# Fitting a minibinder to the helices of Avd

A tyrosine marks one end of this binding site, offering both a flat ring to lean against and a hydroxyl for hydrogen bonding. From there, a helical surface of leucines, mixed with acidic and polar residues, runs to a phenylalanine at the other end. It belongs to Avd, a diversity-generating retroelement protein from Betaproteobacteria. Nothing here was tested at the bench: all structures and effects on binding were computed.

Target sequence: MNRPQGRGATALEKHYAFLLWLLPTLEQFPRGQKFLLGDRMQTAALLTMEALVEATYSRRPDAILNRANLDLEKLRVLCRLAHDLRHLDHRRYEFAARALDETGRLVGGWRKALQARTGDADGPE

Starting 80-residue minibinder: MKGFFEVMMKVFDYLAKNGDEETKKKIEEFMKEKKKKYDEIMKKNEENGGPDPEEEKDFMLELVSGAKAYNKEVRDKALQ

Folding the sequences together gives this model.
Amino acid sequence: MNRPQGRGATALEKHYAFLLWLLPTLEQFPRGQKFLLGDRMQTAALLTMEALVEATYSRRPDAILNRANLDLEKLRVLCRLAHDLRHLDHRRYEFAARALDETGRLVGGWRKALQARTGDADGPE
Amino acid sequence: MKGFFEVMMKVFDYLAKNGDEETKKKIEEFMKEKKKKYDEIMKKNEENGGPDPEEEKDFMLELVSGAKAYNKEVRDKALQ
């Protein structure tokens, strides 16, 4: 259930649930891969979380949300690579892809709302 | 913030588990320090009738910054 007003809070909460899923999932990677591919996945997830926190409290979050989008895309690519290398089974990969897509849609909706309605735009376009 | 703090503590537990002894000790000291600060902030919030948004933001970012730094340290040492 989304909060009545906060797309940012919803995006952050979604990503947070993803991170809780990610930690035990990475424990199942082969030990060497935990510190290579797994670490890169966790790093991208933390960078995404950082951007979402910053954007939640910013008066001008659009550039920060663009950063979040880039970090989400990195994370999608890393999850795909983990699947291609057989460190994520199909079920886990589909869960990750769906969760990241949902977060991406929330970020996209947030950016769209900020970029203003036609005729109500606040800044130069 | 309570849920965010709990998630971050699980992140730090994961990082400590996967770090060498030196890094594990650093993370555990960081966690103790941040637990203490968390408790202070939550008490202040109760007394003031709600959170200070700037203080809340700064604390959340402090935790994420620490997690990023320790994640890098754990990775870098493991690859040596």
């Amino acid at each position: 259930m989304n909060r009545p007003q906060g797309r940012g809070a919803t995006a952050l909460e979604k990503h947070y649930a993803f991170l809780l899923w990610l930690l035990p999932t990475l424990e199942q990677f082969p030990r060497g891969q935990k510190f290579l591919l797994g670490d890169r996945m966790q790093t991208a997830a933390l960078l995404t979380m950082e951007a979402l926190v910053e954007a939640t409290y910013s008066r001008r979050p659009d550039a920060i949300l663009n950063r979040a989008n880039l970090d989400l895309e990195k994370l999608r690519v890393l999850c795909r690579l983990a699947h291609d290398l057989r460190h994520l089974d199909h079920r886990r990969y589909e869960f990750a892809a769906r969760a990241l897509d949902e977060t991406g849609r929330l970020v996209g909706g947030w950016r769209k709302a900020l970029q203003a309605r036609t005729g109500d735009a606040d800044g130069p376009e | 913030m309570k849920g965010f703090f709990e998630v971050m503590m699980k992140v730090f537990d994961y990082l400590a588990k996967n770090g060498d002894e030196e890094t594990k000790k650093k993370i555990e000291e960081f966690m103790k320090e941040k637990k203490k600060k968390y408790d202070e902030i939550m008490k202040k919030n109760e007394e003031n009738g709600g959170p200070d948004p700037e203080e809340e933001k700064d604390f959340m970012l402090e935790l994420v910054s620490g997690a990023k730094a320790y994640n890098k340290e754990v990775r870098d040492k493991a690859l040596q």

The binder met Avd with its first and third helices. Each mutant was built from the working design, meaning the best one up to that point, and compared with it. Swaps always refer to binder residues.

## Around Avd's Tyr57

The p.Glu56Ile mutant looked like a far worse binder than the starting design in the prediction. Glu56 had hydrogen-bonded to Avd's Tyr57, which isoleucine's side chain cannot do, and the model could no longer place the binder reliably. This spot may prefer a polar residue, though the contacts could not establish why the loss was so large.

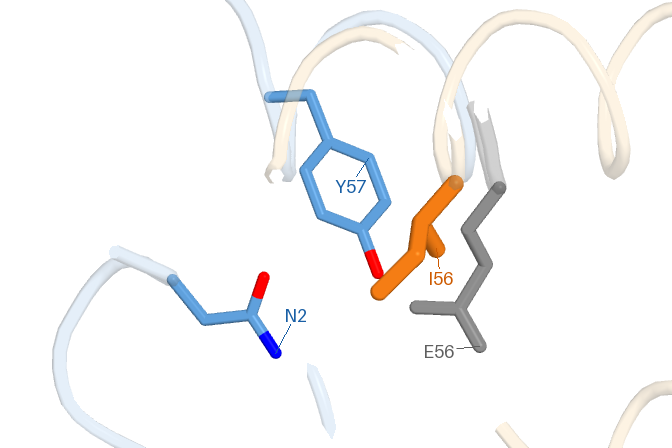
The p.Glu56Ile swap near Avd's Asn2 and Tyr57, with the old side chain gray, the new one orange and target residues blue, as in all the close-ups. These views use one predicted model apiece and draw its polar contacts as dashes; the text follows the consensus of the predictions, so the two can differ.

Basically, p.Lys57Asp pushed predicted binding steeply downward. The binder's Lys57 had rested against the target's Tyr57, and with aspartate no dependable complex emerged. Aspartate lacks lysine's long hydrocarbon stem and brings negative charge toward Avd's Glu54, either of which could have mattered.

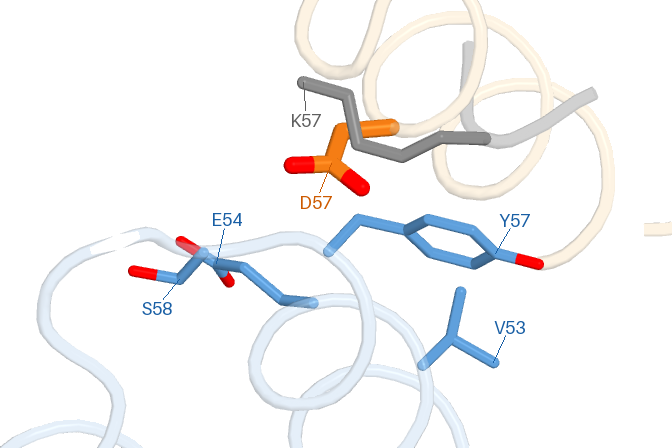
The p.Lys57Asp swap with Avd's Val53, Glu54, Tyr57 and Ser58.

## The hydrophobic middle and a binder loop

Our model suggested that p.Val11Ala hindered recognition of the target. Val11, on the first helix, had sat against Avd's Leu19, whereas alanine only grazed Leu23. A lone methyl group was probably too small to fill the space beside these leucines.

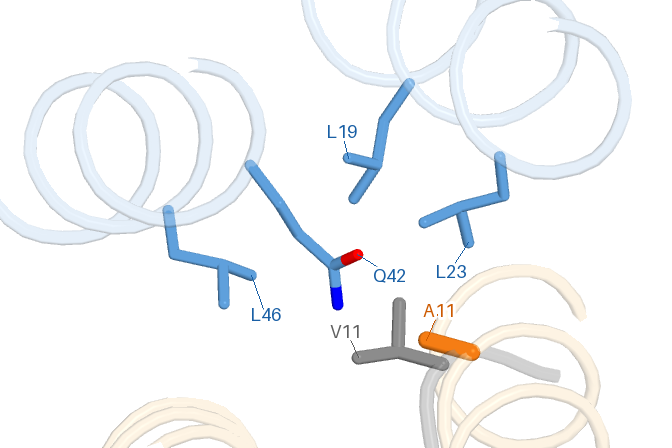
The p.Val11Ala swap among Avd's Leu19, Leu23, Gln42 and Leu46.

For p.Leu61Val, the model expected binding to fall sharply. Leu61, on the third helix, had covered Avd's Val53 and Glu54, and the mutant's position on the target was uncertain. Valine is also hydrophobic, but it is shorter and less comfortable in a helix, so leucine's particular shape seemed to count.

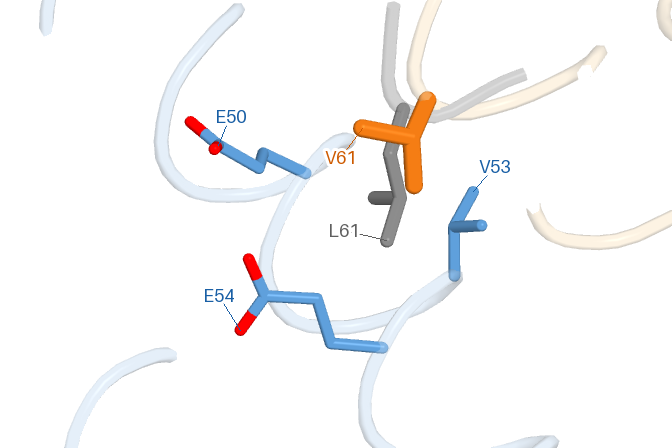
The p.Leu61Val swap beside Avd's Glu50, Val53 and Glu54.

For predicted binding, the pairing of p.Met60Ala and p.Lys68Glu was very harmful. Met60 had touched Avd's Val53 and Tyr57, while Lys68 had lain against Leu47 and formed a salt bridge with Glu50. The mutant gave no trustworthy arrangement. Lost hydrophobic bulk and repulsion from Glu50 were both plausible causes, and the pair could not be separated.

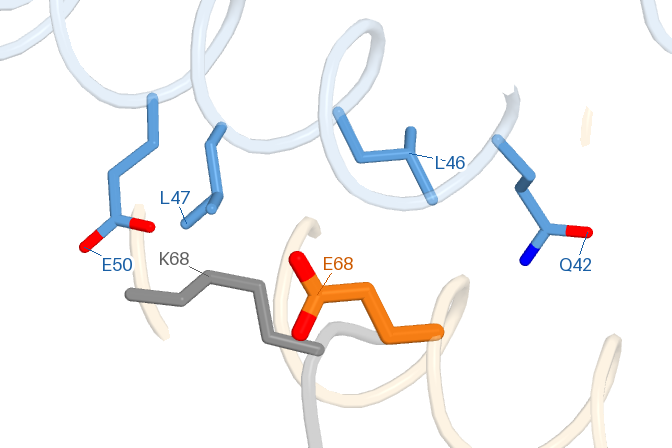
The p.Lys68Glu swap with Avd's Gln42, Leu46, Leu47 and Glu50.

With p.Gly19Ala installed, the binder was predicted to be superior, and this became the working design. Position 19 lay in a loop and made no lasting contact with Avd before or after, although the binder's Tyr14 picked up the target's Leu26. Alanine restricts the backbone more than glycine and may have steadied the end of the first helix, but the contacts alone did not explain the gain.

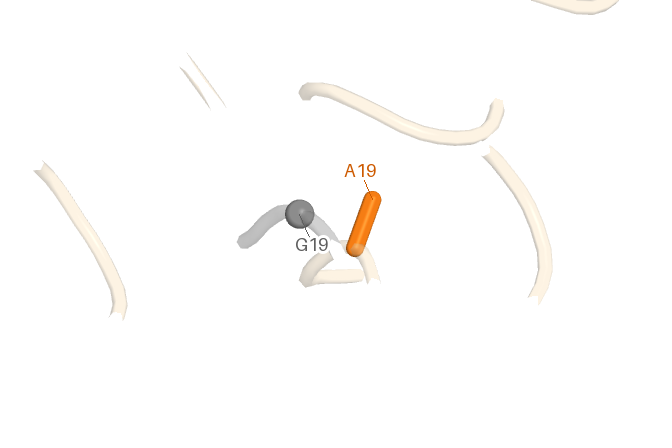
The p.Gly19Ala swap, with no target residue close enough to be drawn.

The mutant combining p.Leu61Asn and p.Val74Ala looked like a much poorer binder in the model, which found no convincing way to dock it. Asparagine put a small polar group where leucine had met Avd's Val53 and Glu54. Val74 had only brushed Phe35 in the working design, making position 61 the likelier culprit, though that was an inference.

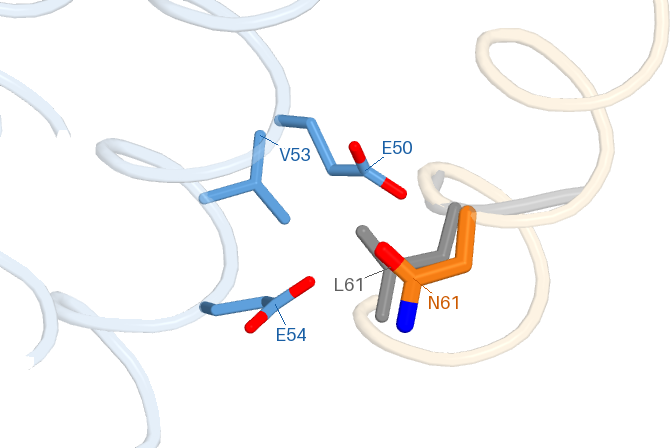
The p.Leu61Asn swap, laid onto the earlier design's pose, with Avd's Glu50, Val53 and Glu54.

Together, p.Val11Phe and p.Leu61Trp drove computed binding far downward. Val11 had by then settled against Avd's Leu23, and Leu61 still met Val53 and Glu54. With aromatic rings at both positions, the binding geometry was unresolved. Either ring might have been too bulky to let the helices sit flush against the target.

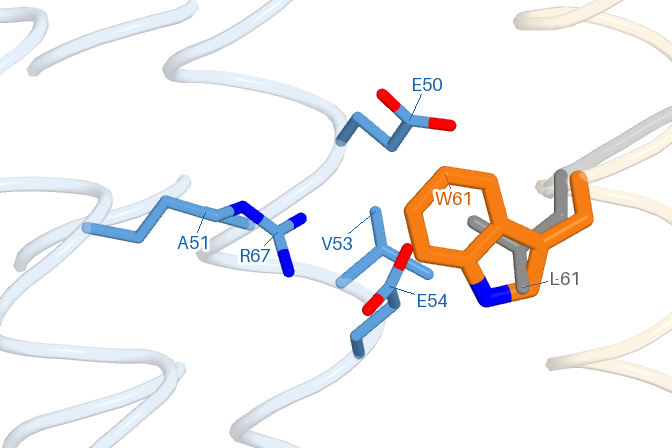
The p.Leu61Trp swap, laid onto the earlier design's pose, with Avd's Glu50, Ala51, Val53, Glu54 and Arg67.

## Along Avd's helix from Asp39 to Tyr57

Our model suggested that p.Glu56Thr, p.Val64Ile and p.Lys68Leu jointly enhanced recognition of the target, and all were carried forward. Thr56 stayed against Avd's Tyr57 without the hydrogen bond. Ile64 kept valine's contact with Glu50 and reached Met49 as well. Leu68 gave up the salt bridge to Glu50, retained Leu46 and Leu47, and added Thr43.

Elsewhere, the binder's Phe4 lost touch with Val53, and its Met60 with Tyr57. Fuller hydrophobic coverage of the target helix may have outweighed those losses, but no single swap could be credited.

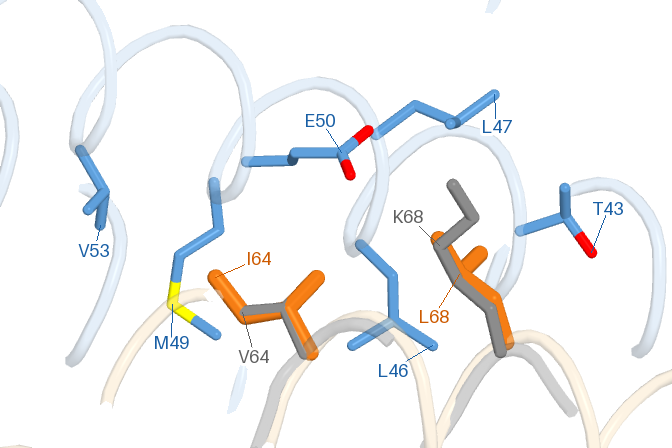
The p.Lys68Leu and p.Val64Ile swaps against Avd's Thr43, Leu46, Leu47, Met49, Glu50 and Val53.

For p.Leu15Asn with p.Asn71Ala, the model expected binding to rise, and both joined the working design. Leu15 had hardly reached Avd's Gln42, whereas Asn15 hydrogen-bonded to it. Position 71 went the other way: asparagine's hydrogen bonds to Asp39 and Thr43 gave way to alanine's faint contact with Asp39 and Gln42. The binder's Val11 also gained Leu46. Perhaps an amide partner for Gln42 and a small, helix-friendly residue nearby let the surfaces settle together, though their separate shares were unknown.

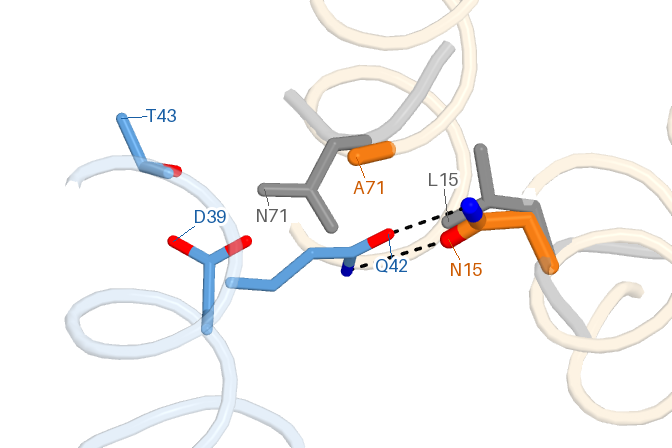
The p.Asn71Ala and p.Leu15Asn swaps around Avd's Asp39, Gln42 and Thr43.

## The two ends of the site

For modelled binding, p.Tyr14Phe plus p.Arg75Trp was harmful. Phe14 preserved tyrosine's contacts with Avd's Leu23, Leu26, Glu27 and Gln42. Trp75 kept arginine's contacts with Phe35 and Asp39 and added Leu36, but could not form the salt bridge to Asp39. That lost charge pair was the most visible explanation, although removing tyrosine's hydroxyl from partly polar surroundings might also have contributed.

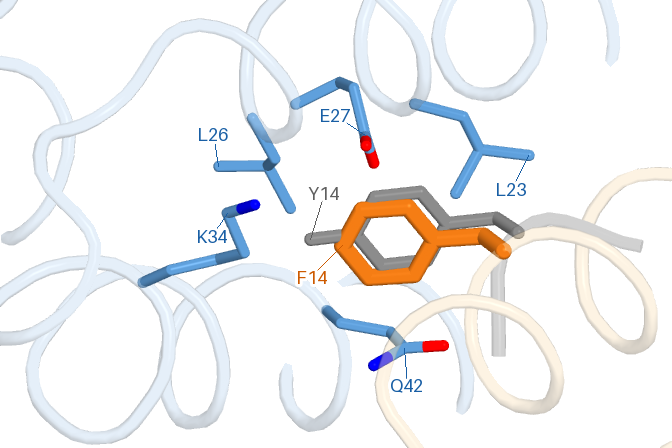
The p.Tyr14Phe swap with Avd's Leu23, Leu26, Glu27, Lys34 and Gln42.

With p.Thr56Glu installed, the binder was predicted to be about equivalent, so threonine stayed. The returning glutamate leaned on Avd's Tyr57, as threonine had, and restored the hydrogen bond. That bond apparently added little here, and the earlier triple mutant probably owed its gain more to positions 64 and 68.

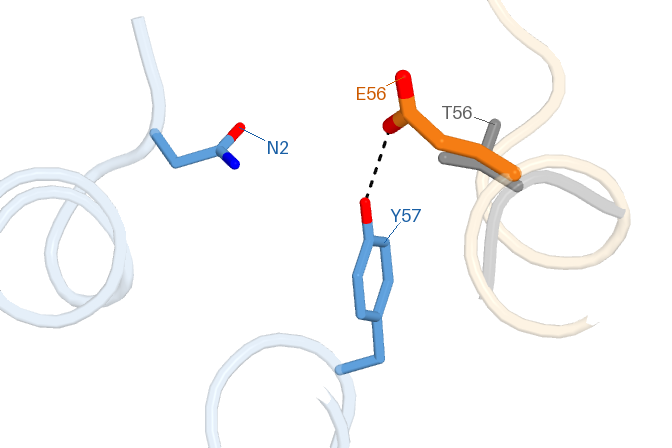
The p.Thr56Glu swap near Avd's Asn2 and Tyr57.

The mutant carrying p.Tyr14Arg and p.Pro53Tyr looked like a worse binder in the prediction. Arg14 formed a salt bridge with Avd's Glu27 and a hydrogen bond to Gln42, and kept Leu26, but no longer covered Leu23. The binder's Tyr53 retained proline's contact with Tyr57 and reached Avd's Met1, Arg3 and Pro4, in a possibly flexible tail.

Meanwhile, the binder's Asn18 lost its hydrogen bond to Lys34, Ala67 slipped off Leu46, and Arg75 left Phe35. The new contacts seemed to come at the expense of the wider fit, and either swap could have been responsible.

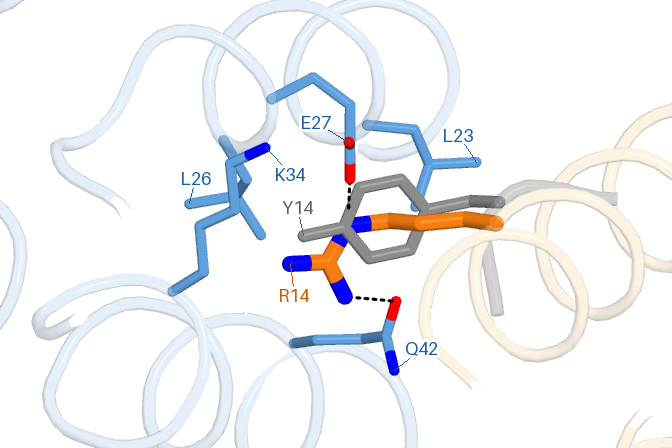
The p.Tyr14Arg swap with Avd's Leu23, Leu26, Glu27, Lys34 and Gln42.

## The first helix and the rim

Basically, p.Val7Thr, p.Thr56Asn and p.Ile64Val left predicted binding where it was, and none was kept. Thr7, similar in shape to valine, met the same Tyr16, Leu19 and Leu20 on Avd, and Asn56 stayed against Tyr57. Val64 held Glu50 but let go of Met49, while the binder's Phe4 regained Val53. Unless opposing effects cancelled, Ile64 was dispensable, which pointed indirectly to Leu68 as the source of the earlier gain.

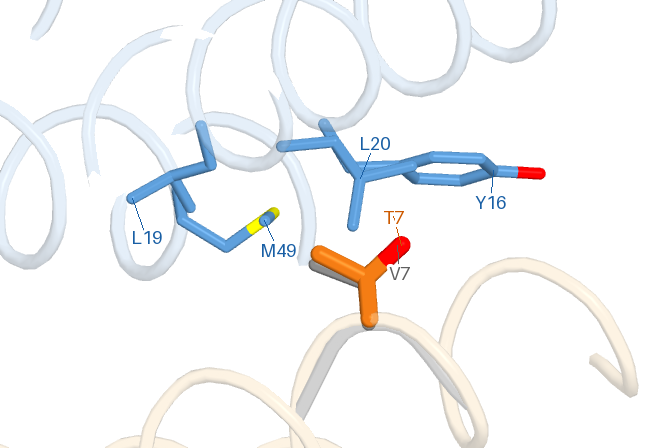
The p.Val7Thr swap against Avd's Tyr16, Leu19, Leu20 and Met49.

Our model suggested that p.Pro51Met had no real effect on recognition, and the working design stood. This loop proline had made no consistent contact with Avd, and methionine only skimmed Tyr57, probably burying too little surface to matter.

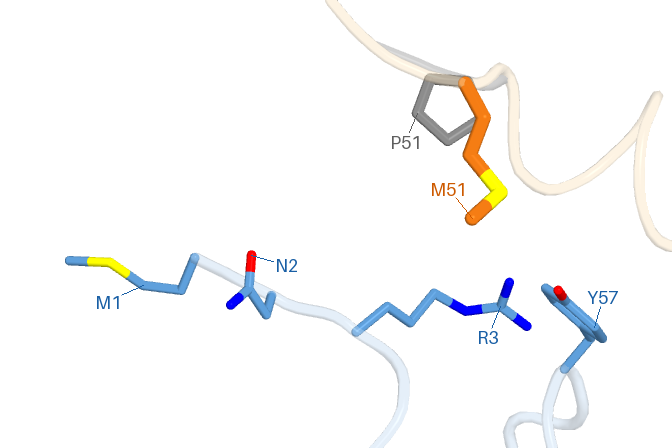
The p.Pro51Met swap near Avd's Met1, Asn2, Arg3 and Tyr57.

For p.Gly3Thr, the model expected binding to hold, and glycine was retained. Threonine turned a glancing touch with Avd's Tyr16 into a fuller contact. At the very start of the first helix, that addition may have been too exposed to help.

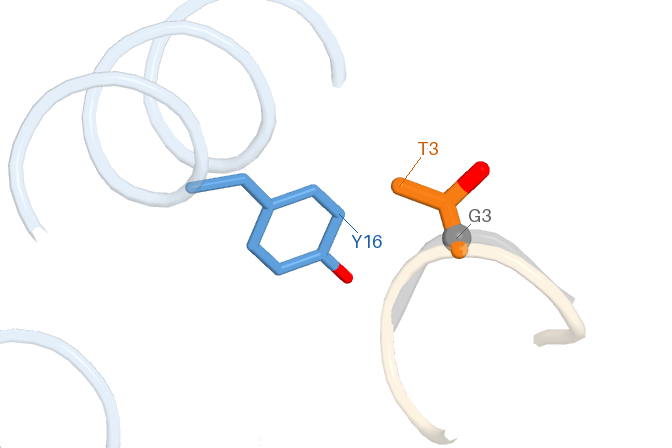
The p.Gly3Thr swap beside Avd's Tyr16.

For predicted binding, p.Tyr14Asn together with p.Leu68Ala was severely harmful. Tyr14 had spanned Avd's Leu23, Leu26, Glu27 and Gln42, and Leu68 had covered Thr43, Leu46 and Leu47. With both shortened, the model could not settle on a complex. Stripping hydrophobic bulk from both contact helices was the likely cause, though neither swap was tried alone.

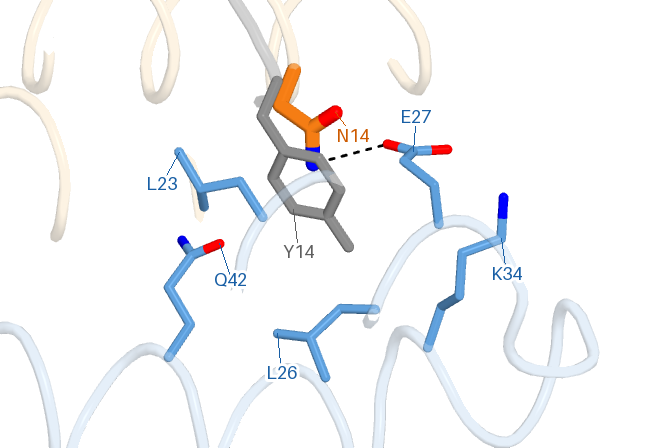
The p.Tyr14Asn swap with Avd's Leu23, Leu26, Glu27, Lys34 and Gln42.

## What Avd wants from a binder

The best design overall carried p.Leu15Asn, p.Gly19Ala, p.Glu56Thr, p.Val64Ile, p.Lys68Leu and p.Asn71Ala. It was predicted to bind far better than the starting design, with a confidently modelled interface.

Final sequence: MKGFFEVMMKVFDYNAKNADEETKKKIEEFMKEKKKKYDEIMKKNEENGGPDPEETKDFMLELISGALAYAKEVRDKALQ

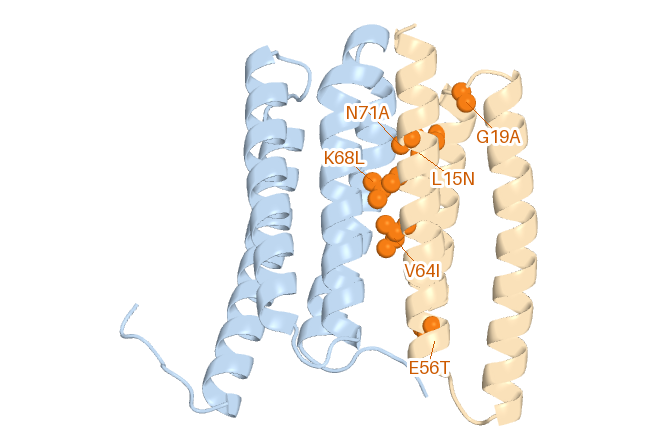
The whole final complex, with Avd pale blue, the binder pale orange and the side chains that differ from the start as orange spheres.

The predictions favored medium-sized hydrophobic side chains through the middle: binder Val11 against Avd's Leu23 and Leu46, Leu61 against Val53 and Glu54, and Leu68 over Thr43, Leu46 and Leu47. Binder Phe4, Val7, Met60 and Ile64 filled out that surface, with threonine at 7 and valine at 64 tolerated in combination.

Toward Avd's Phe35, the favored design used Tyr14 to span leucines and polar residues, Asn15 to bond with Gln42, Arg75 to pair with Asp39, and a small alanine at 71, although the evidence for these came from paired swaps. Alanine was also preferred to glycine at loop position 19. At Avd's Tyr57, the model favored the binder's long Lys57 and accepted glutamate, threonine or asparagine at 56.

The predictions argued against shrinking Val11, replacing Leu61, or putting isoleucine at 56 or aspartate at 57. Every mutant that replaced Tyr14 also fared worse, though always with a second swap present. Extra rim contacts from positions 3 and 51 brought no expected benefit, so the model favored a snug hydrophobic center, supported by well-placed polar partners, over a larger footprint.